Target, a GIY-YIG nuclease family protein from Hyphomicrobiales (possibly one domain of it): MANCPTDGGIYVLLARLEQPLTITRPRLAELEPGLYVYAGSAYGPGGLRSRLARHLRPDKPQRWHIDQITTRAETKYAIGWTDGKECELQAALAAGGNITYPLPGFGSSDCRSCPSHLLRIIL

Starting nanobody: DVQLVESGGGLVQAGGSLRVSCAASGRTSSVLTTGWFRQAPGKEREFVAAISLVLDSTYYADSVKGRFTISRDSAKNTVYLQMNSLKPEDTAVYYCAASNLVRPDGRLTESSFKYWGQGTQVTVSS

Predicted starting complex, target first:
Amino acid sequence: MANCPTDGGIYVLLARLEQPLTITRPRLAELEPGLYVYAGSAYGPGGLRSRLARHLRPDKPQRWHIDQITTRAETKYAIGWTDGKECELQAALAAGGNITYPLPGFGSSDCRSCPSHLLRIIL
Amino acid sequence: DVQLVESGGGLVQAGGSLRVSCAASGRTSSVLTTGWFRQAPGKEREFVAAISLVLDSTYYADSVKGRFTISRDSAKNTVYLQMNSLKPEDTAVYYCAASNLVRPDGRLTESSFKYWGQGTQVTVSS
């Protein structure tokens, strides 16, 4: 009856941009080349594996704001964990330091305490 | 936590075939890559094959390409390694391993695998 080995959880996408990238949603901005980290969660149908499969495949419609980045990144990695809160994941990533927020509020509309769920790693 | 149990090892003559299985149980939602490693007596453990459970892409060591096939049954949370055209040098303990990491090139090092099975012996007689 219950053959669902992939329950919900949180994840990190690591994406490297080799070229500047202009995005238009949620607002017009230019992302510099560099290493970007995106914090997300997947508690809907299909769980982590289905959500990450969509993010990591290059040929997809751009429906979500993050798609503007994942369809253009040269290299994409993913790490997943069972359970957890997306906002707490963001906080943990930020606590490591050496980051900036190129798009304040990006991906964090449901979390008023998070500066952004998109982080850029600075060297 | 995640538990991995291998099965299907045994003794087979050179040129023969064998399929080993890796059943995963526990909190498996973050298992994103499953791989097979093997260790022959007196040698370092080496990568054999891996499958991304996210992308369904497969990766093989050069020494087994064309002879071994990794696959999965998502309904049973089980990964298989079909080993054909077996040679005596394939004799080893075969370990199933699981990772919460997906790399686009599939090149995960042994240290990237968090969970390991106890191993199953495969012996290929000449």
């Amino acid at each position: 009856m219950a053959n669902c080995p992939t329950d919900g959880g949180i994840y990190v996408l690591l994406a490297r941009l080799e070229q500047p990238l202009t995005i238009t949603r949620p607002r017009l901005a230019e992302l510099e080349p560099g290493l970007y980290v995106y914090a997300g969660s997947a508690y809907g149908p299909g769980g982590l594996r289905s959500r990450l499969a969509r993010h990591l495949r290059p040929d997809k419609p751009q429906r979500w704001h993050i798609d503007q980045i994942t369809t253009r990144a040269e290299t994409k990695y993913a790490i997943g964990w069972t359970d957890g809160k997306e906002c707490e994941l963001q906080a943990a990533l930020a606590a490591g330091g050496n980051i900036t927020y190129p798009l304040p509020g990006f991906g964090s509309s449901d979390c008023r305490s998070c500066p952004s769920h998109l982080l850029r790693i600075i060297l | 936590d995640v538990q991995l149990v291998e099965s299907g090892g045994g003794l087979v003559q050179a040129g023969g075939s064998l399929r080993v299985s890796c059943a995963a149980s526990g909190r498996t939602s973050s298992v994103l890559t499953t791989g097979w490693f093997r260790q022959a007596p007196g040698k370092e453990r080496e990568f054999v094959a891996a499958i991304s459970l996210v992308l369904d892409s497969t990766y093989y060591a050069d020494s087994v390409k064309g002879r071994f096939t990794i696959s999965r049954d998502s309904a049973k949370n089980t990964v298989y390694l079909q080993m054909n055209s077996l040679k005596p040098e394939d004799t080893a303990v075969y370990y199933c391993a699981a990772s919460n990491l997906v790399r686009p090139d599939g090149r995960l090092t042994e240290s990237s695998f968090k969970y390991w099975g106890q191993g199953t012996q495969v012996t290929v007689s000449s």

The site comprised a helical face (L48, R49, L52, A53, L56), a strand running from E74 to T82, and loop residues including D7 and D83. Both chains are numbered sequentially, with no antibody numbering scheme. All structures and binding effects here came from calculation rather than experiment.

At the start, the binder's CDR3, from N100 to P104, lay along the target strand. CDR2 residues L53, V54 and L55 rested on the helix. CDR1 reached the target's D7, R49, L52, W81 and T82, and its R27 formed a salt bridge with D83. Each step was compared with the incumbent, the best design up to that point. Mutations always refer to the binder.

The first step, P104D with D105R in CDR3, was predicted to improve binding. P104 had only packed against the target's K76 and Y77. D104 formed a salt bridge with K76 and hydrogen-bonded to its backbone, including a main-chain pairing. R105 reached the backbone of E74, where D105 had made no lasting contact, and binder V102 gained packing on A78. Replacing proline frees a backbone NH, which plausibly extended the pairing along the strand, although neither mutation was tested alone. This design became the incumbent.

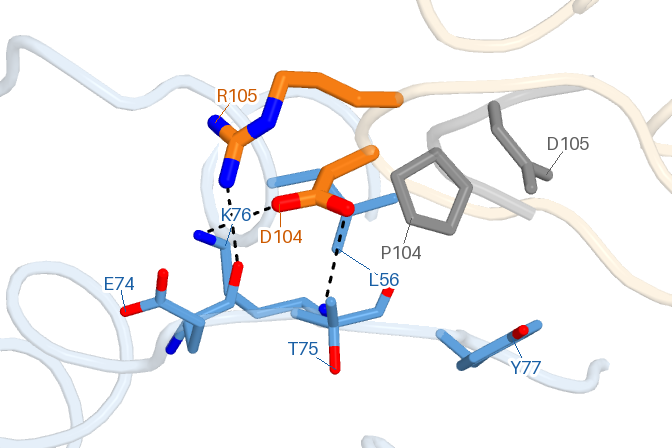
P104D and D105R near target E74, K76 and Y77, with old side chains in gray, new ones in orange and target residues in blue. In every panel, a dashed line is a polar contact in that particular model; the text goes by what most predictions agree on, which may be fewer bonds.

V31H in CDR1 and N100F in CDR3 made a design less likely to bind, by the model. H31 preserved the backbone hydrogen bond to the target's R49, and binder S30 picked up packing on G80. F100 still paired with G80 through its main chain but lacked asparagine's additional hydrogen bond to that backbone. A phenyl ring cannot supply this bond, which may account for the decline. The incumbent stayed.

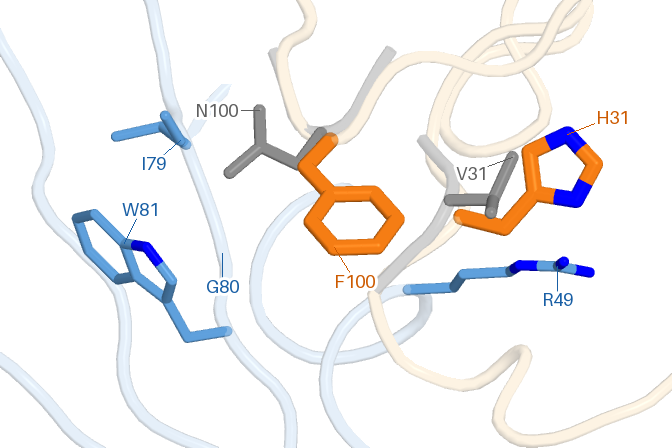
V31H and N100F beside target R49, I79, G80 and W81.

Combining L53Y in CDR2 with N100D was predicted to impair binding severely. The model could not place this variant reliably, so there were no new contacts to read. In the incumbent, L53 packed on the target's R49 and N100 bonded to G80. Aspartate has asparagine's shape without its donor group, a possible problem beside a backbone carbonyl, but the larger tyrosine could also have contributed.

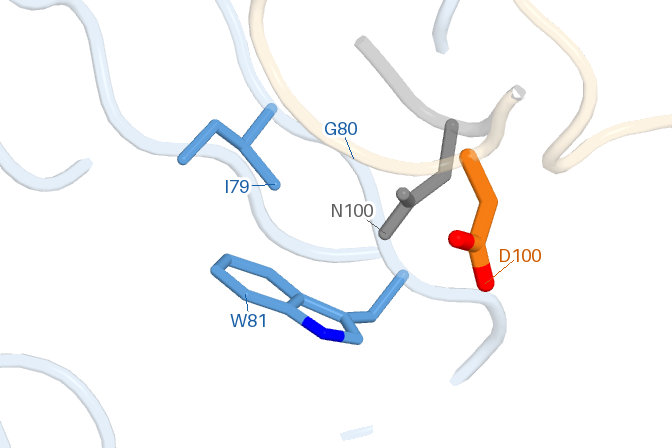
N100D near target I79, G80 and W81, with the variant laid onto the incumbent's pose.

L101W and V102F, both in CDR3, were predicted to be harmless, with no clear gain. W101 covered the target's Y77 as well as I79, which leucine had already touched. F102 retained valine's packing on L56 and A78 and its backbone pairing with A78. Elsewhere, binder L32 gained A78 and I79 and R27 bonded to T82, while V54 lost R49. There seemed to be room for aromatic rings here, but the incumbent was kept.

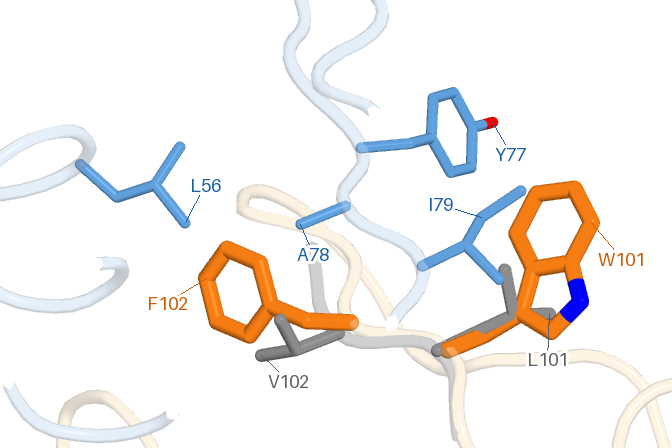
L101W and V102F against target L56, Y77, A78 and I79.

The next pair, S30N in CDR1 and D104K, was predicted to be very harmful. N30 packed on the target's W81 just as serine had. K104 kept the main-chain pairing with K76 and found the backbone of L56, but the salt bridge, packing and additional hydrogen bond with K76 disappeared. Binder R105 also let go of E74. Placing a positive charge between the target's K76 and the binder's own arginines was the likelier cause.

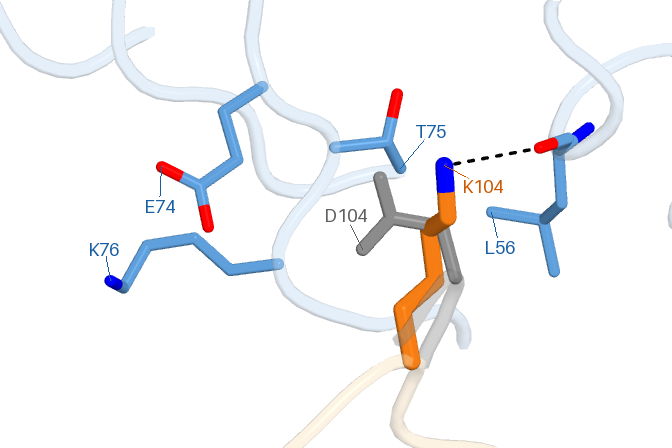
D104K beside target L56, E74, T75 and K76.

With V31D and L32Y in CDR1, the nanobody was much less likely to bind, by the model, and had no dependable docked position. V31 had bonded to the target's R49 through the backbone, and L32 had packed on L52. An acid near R49 might look attractive, but charge at one position and added bulk at the next may have disturbed how this loop sat on the helix.

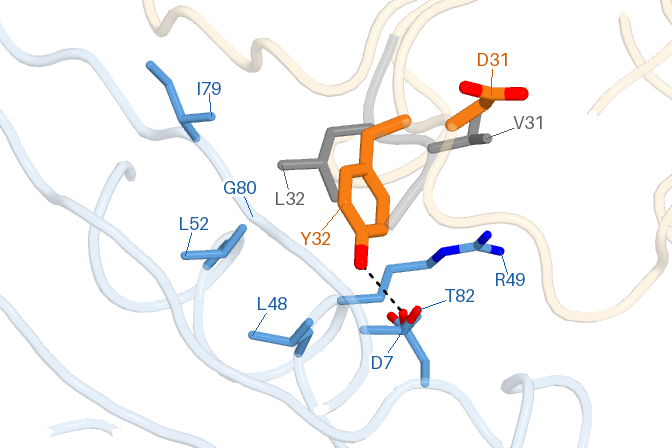
V31D and L32Y with target L48, R49, L52 and I79 among the surrounding residues.

T28R in CDR1 together with V54L in CDR2 was predicted to impair binding greatly. R28 kept the backbone hydrogen bond to the target's R49, and L54 touched R49, L52 and A53 as valine had. Only neighboring binder L53 lost its packing on R49. That small difference did not explain so large a drop, though extra positive charge near R49 and crowding at the helix were both possible.

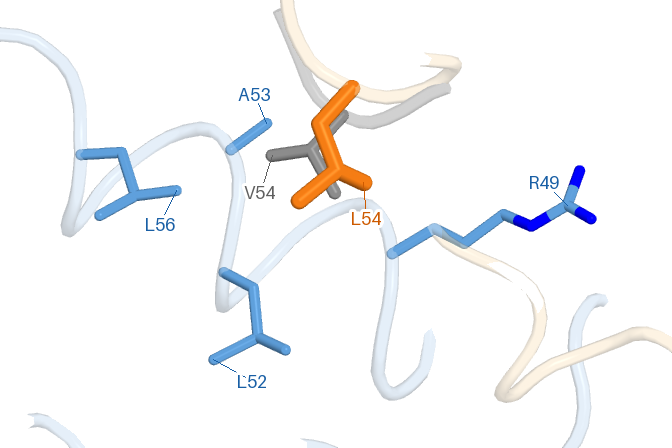
V54L against target R49, L52, A53 and L56.

A large loss of binding was also predicted for V102P with D104L, which yielded no trustworthy complex. Both positions had paired with the target strand, V102 at A78 and D104 at K76. Proline has no backbone NH to donate and fits poorly within a paired strand, while leucine cannot reproduce aspartate's polar side-chain contacts. Either could have loosened CDR3.

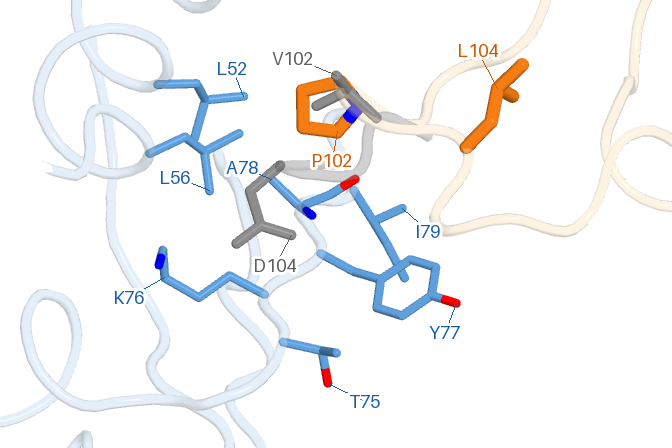
V102P and D104L near target L56, K76 and A78, with the variant overlaid on the incumbent's pose.

S29G and L32T, both in CDR1, were predicted to be harmful. S29 had packed on the target's D7 and hydrogen-bonded to T82, whereas glycine only brushed these and nearby residues. T32 scarcely reached L52, and binder L55 lost contact with L56. The smaller residues probably left too little surface for packing, and glycine may have made the loop more flexible. The incumbent remained in place.

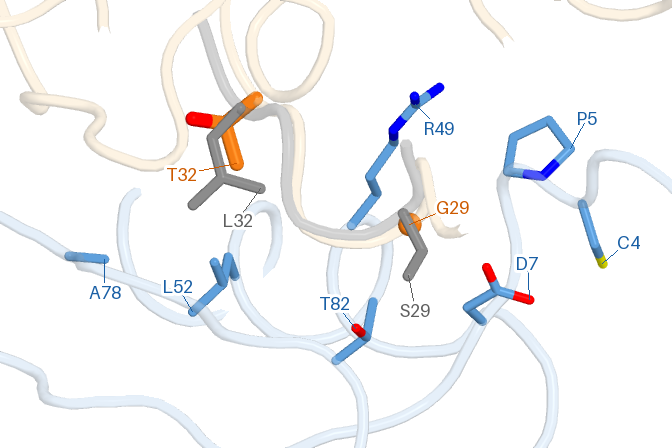
S29G and L32T near target D7, R49, L52 and T82.

Changing the CDR3 pair to D104Y and R105D left the design far less likely to bind, by the model. Y104 packed on the target's P58 and K76 and retained the main-chain pairing, but gave up the salt bridge and the additional hydrogen bond. D105, as in the starting design, found no stable partner in place of the E74 backbone. Ring packing apparently did not make up for the polar contacts, and an acid near E74 may have been repelled.

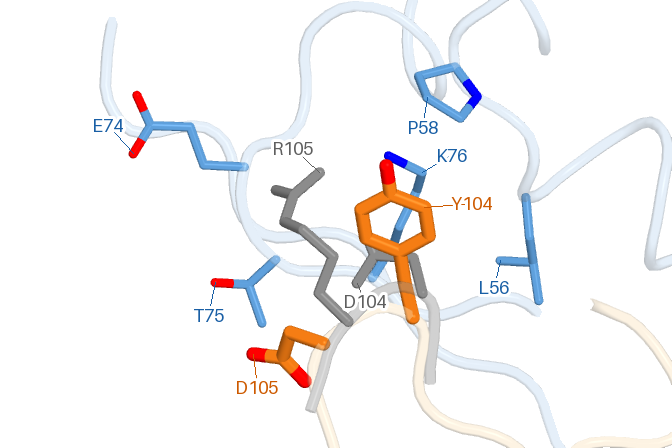
D104Y and R105D beside target P58, E74 and K76.

S29N in CDR1 with L101P in CDR3 was predicted to be strongly harmful, and the binder's placement became uncertain. S29 had sat against the target's D7 and T82, and L101 against I79. A proline between N100 and V102, both paired with the target backbone, could well have distorted that stretch. The share due to asparagine remained unknown.

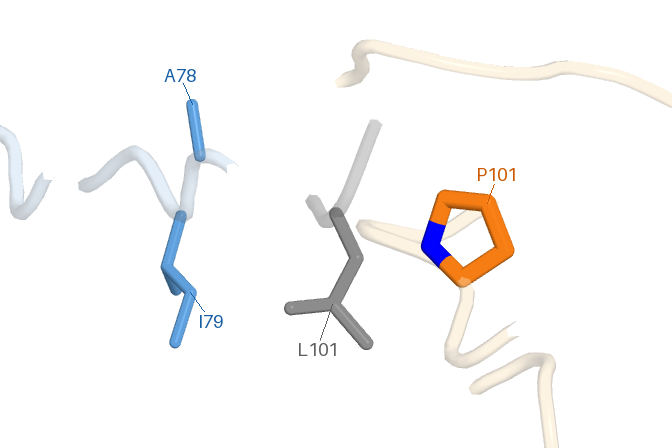
L101P near target A78 and I79, with the variant superposed on the incumbent's pose.

For V31Y in CDR1 and V54M in CDR2, the prediction was again a severe impairment of binding, without a credible binding mode. V31 had bonded to the target's R49, and V54 had nestled against R49, L52 and A53. Both replacements were larger than valine. Together with the earlier histidine and leucine variants, this suggested limited room at the helix, though neither position was ever changed alone.

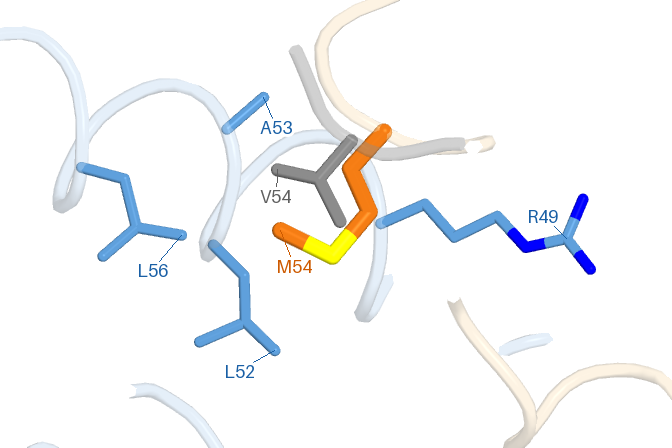
V54M beside target R49, L52, A53 and L56.

V102H with D104T made the design much less likely to bind, by the model. The pose shifted, with H102 pairing with the target's G80 instead of A78, and T104 with A78 instead of K76. CDR3 had thus slipped two residues along the strand, and their packing moved to L52 and Y77. CDR1 gained contacts with T6 and D7 but lost hold of R49 at T28, W81 at S30 and L52 at L32. Since phenylalanine had been tolerated at 102, histidine's polarity seemed a likelier problem than its size.

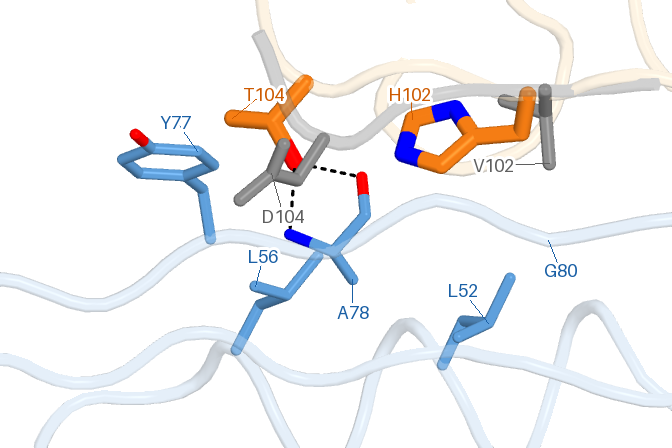
V102H and D104T near target L52, Y77, A78 and G80, with the old binder laid onto the new pose.

N100D returned alongside V102A, and this CDR3 pair was predicted to impair binding sharply. No convincing pose emerged. Aspartate again removed the side-chain donor beside the target's G80, while alanine offered little to pack against L56 and A78. Both designs carrying D100 had now fared badly with different partners, casting suspicion on the acid.

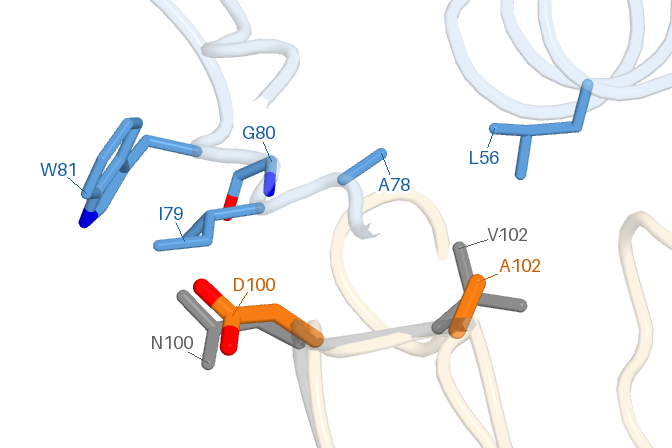
N100D and V102A near target L56, A78 and G80, with the variant placed on the incumbent's pose.

N100L and R103Y were likewise predicted to be very harmful, leaving the docking unresolved. Leucine could not replace the side-chain hydrogen bond from N100 to the target's G80. R103 had both packed on and hydrogen-bonded to Y77, and tyrosine may not have matched its reach. Every replacement tried at 100 had lacked asparagine's amide, and each came with a decline.

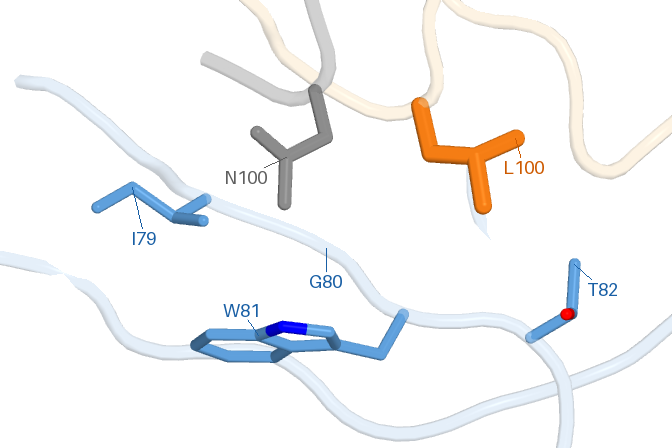
N100L beside target I79, G80, W81 and T82.

L55V in CDR2 with D104Q was predicted to leave binding about unchanged. V55 still packed on the target's L56. Q104 lost the salt bridge but kept its packing and main-chain pairing with K76, and it added packing and a hydrogen bond at L56. Binder R27 also bonded to T82. The salt bridge therefore appeared dispensable when a neutral polar side chain found other contacts. The incumbent was retained.

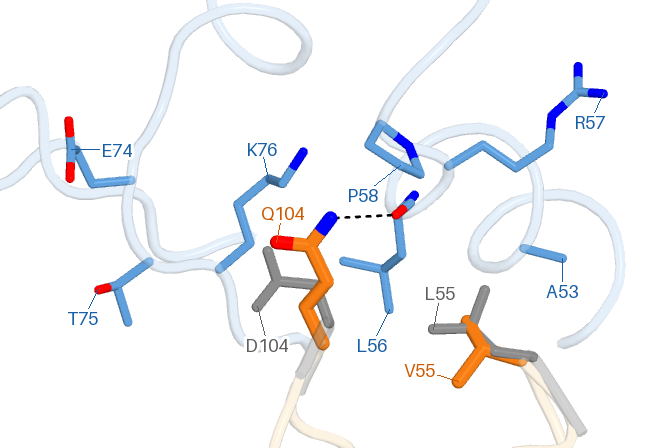
L55V and D104Q near target A53, L56 and K76.

S29A in CDR1 with S52N in CDR2 was predicted to be helpful. A29 kept the packing on the target's D7 and gave up serine's hydrogen bond to T82, which binder R27 now bonded instead. Position 52 made no persistent target contact before or after. The contacts did not explain the gain, since the R27 bond had also appeared in steps that changed nothing overall. This variant became the incumbent.

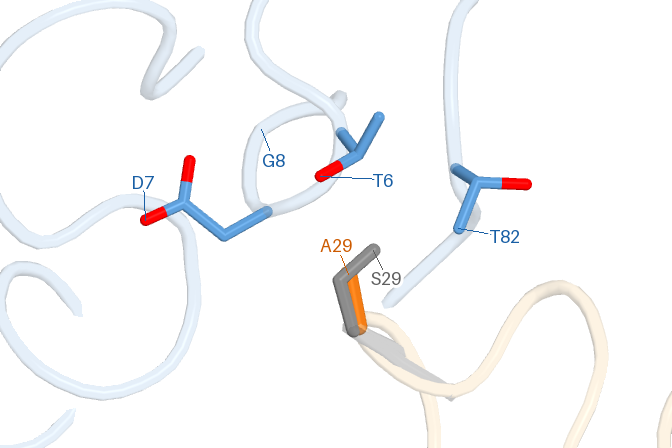
S29A beside target T6, D7, G8 and T82.

That design, carrying S29A, S52N, P104D and D105R, was the best overall. It had a confidently modelled interface and was far more likely to bind than the start, by the model.

Final nanobody: DVQLVESGGGLVQAGGSLRVSCAASGRTASVLTTGWFRQAPGKEREFVAAINLVLDSTYYADSVKGRFTISRDSAKNTVYLQMNSLKPEDTAVYYCAASNLVRDRGRLTESSFKYWGQGTQVTVSS

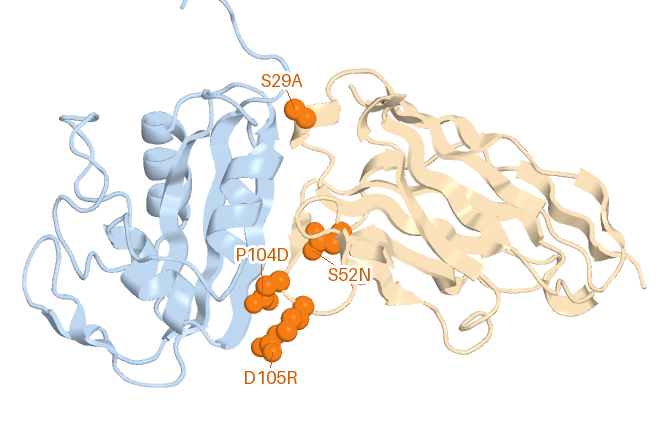
The whole final complex, with the target pale blue, the binder pale orange and side chains that differ from the start as orange spheres.

Because mutations came in pairs, the preferences at single positions remained inferences. Above all, the predictions favored a CDR3 paired in register with the target strand, with binder 100 at G80, 102 at A78 and 104 at K76. They favored asparagine at 100 and hydrophobic residues at 101 and 102, where aromatic rings were tolerated but brought no gain. Position 104 suited aspartate or glutamine, flanked by R103 on the target's Y77 and R105 at the E74 backbone.

On the helix, the predictions favored modest aliphatic side chains at binder 31, 32 and 53 to 55, around the target's R49, L52, A53 and L56. The rest of CDR1 did best with alanine at 29 against D7, accompanied by N52 in CDR2, and with S30 on W81 and R27 at T82 and D83. They argued against proline within the paired stretch, losing the amide at 100, a small or polar residue at 102, lysine or a bulky hydrophobe at 104, shrinking 32, and enlarging 31 or 54.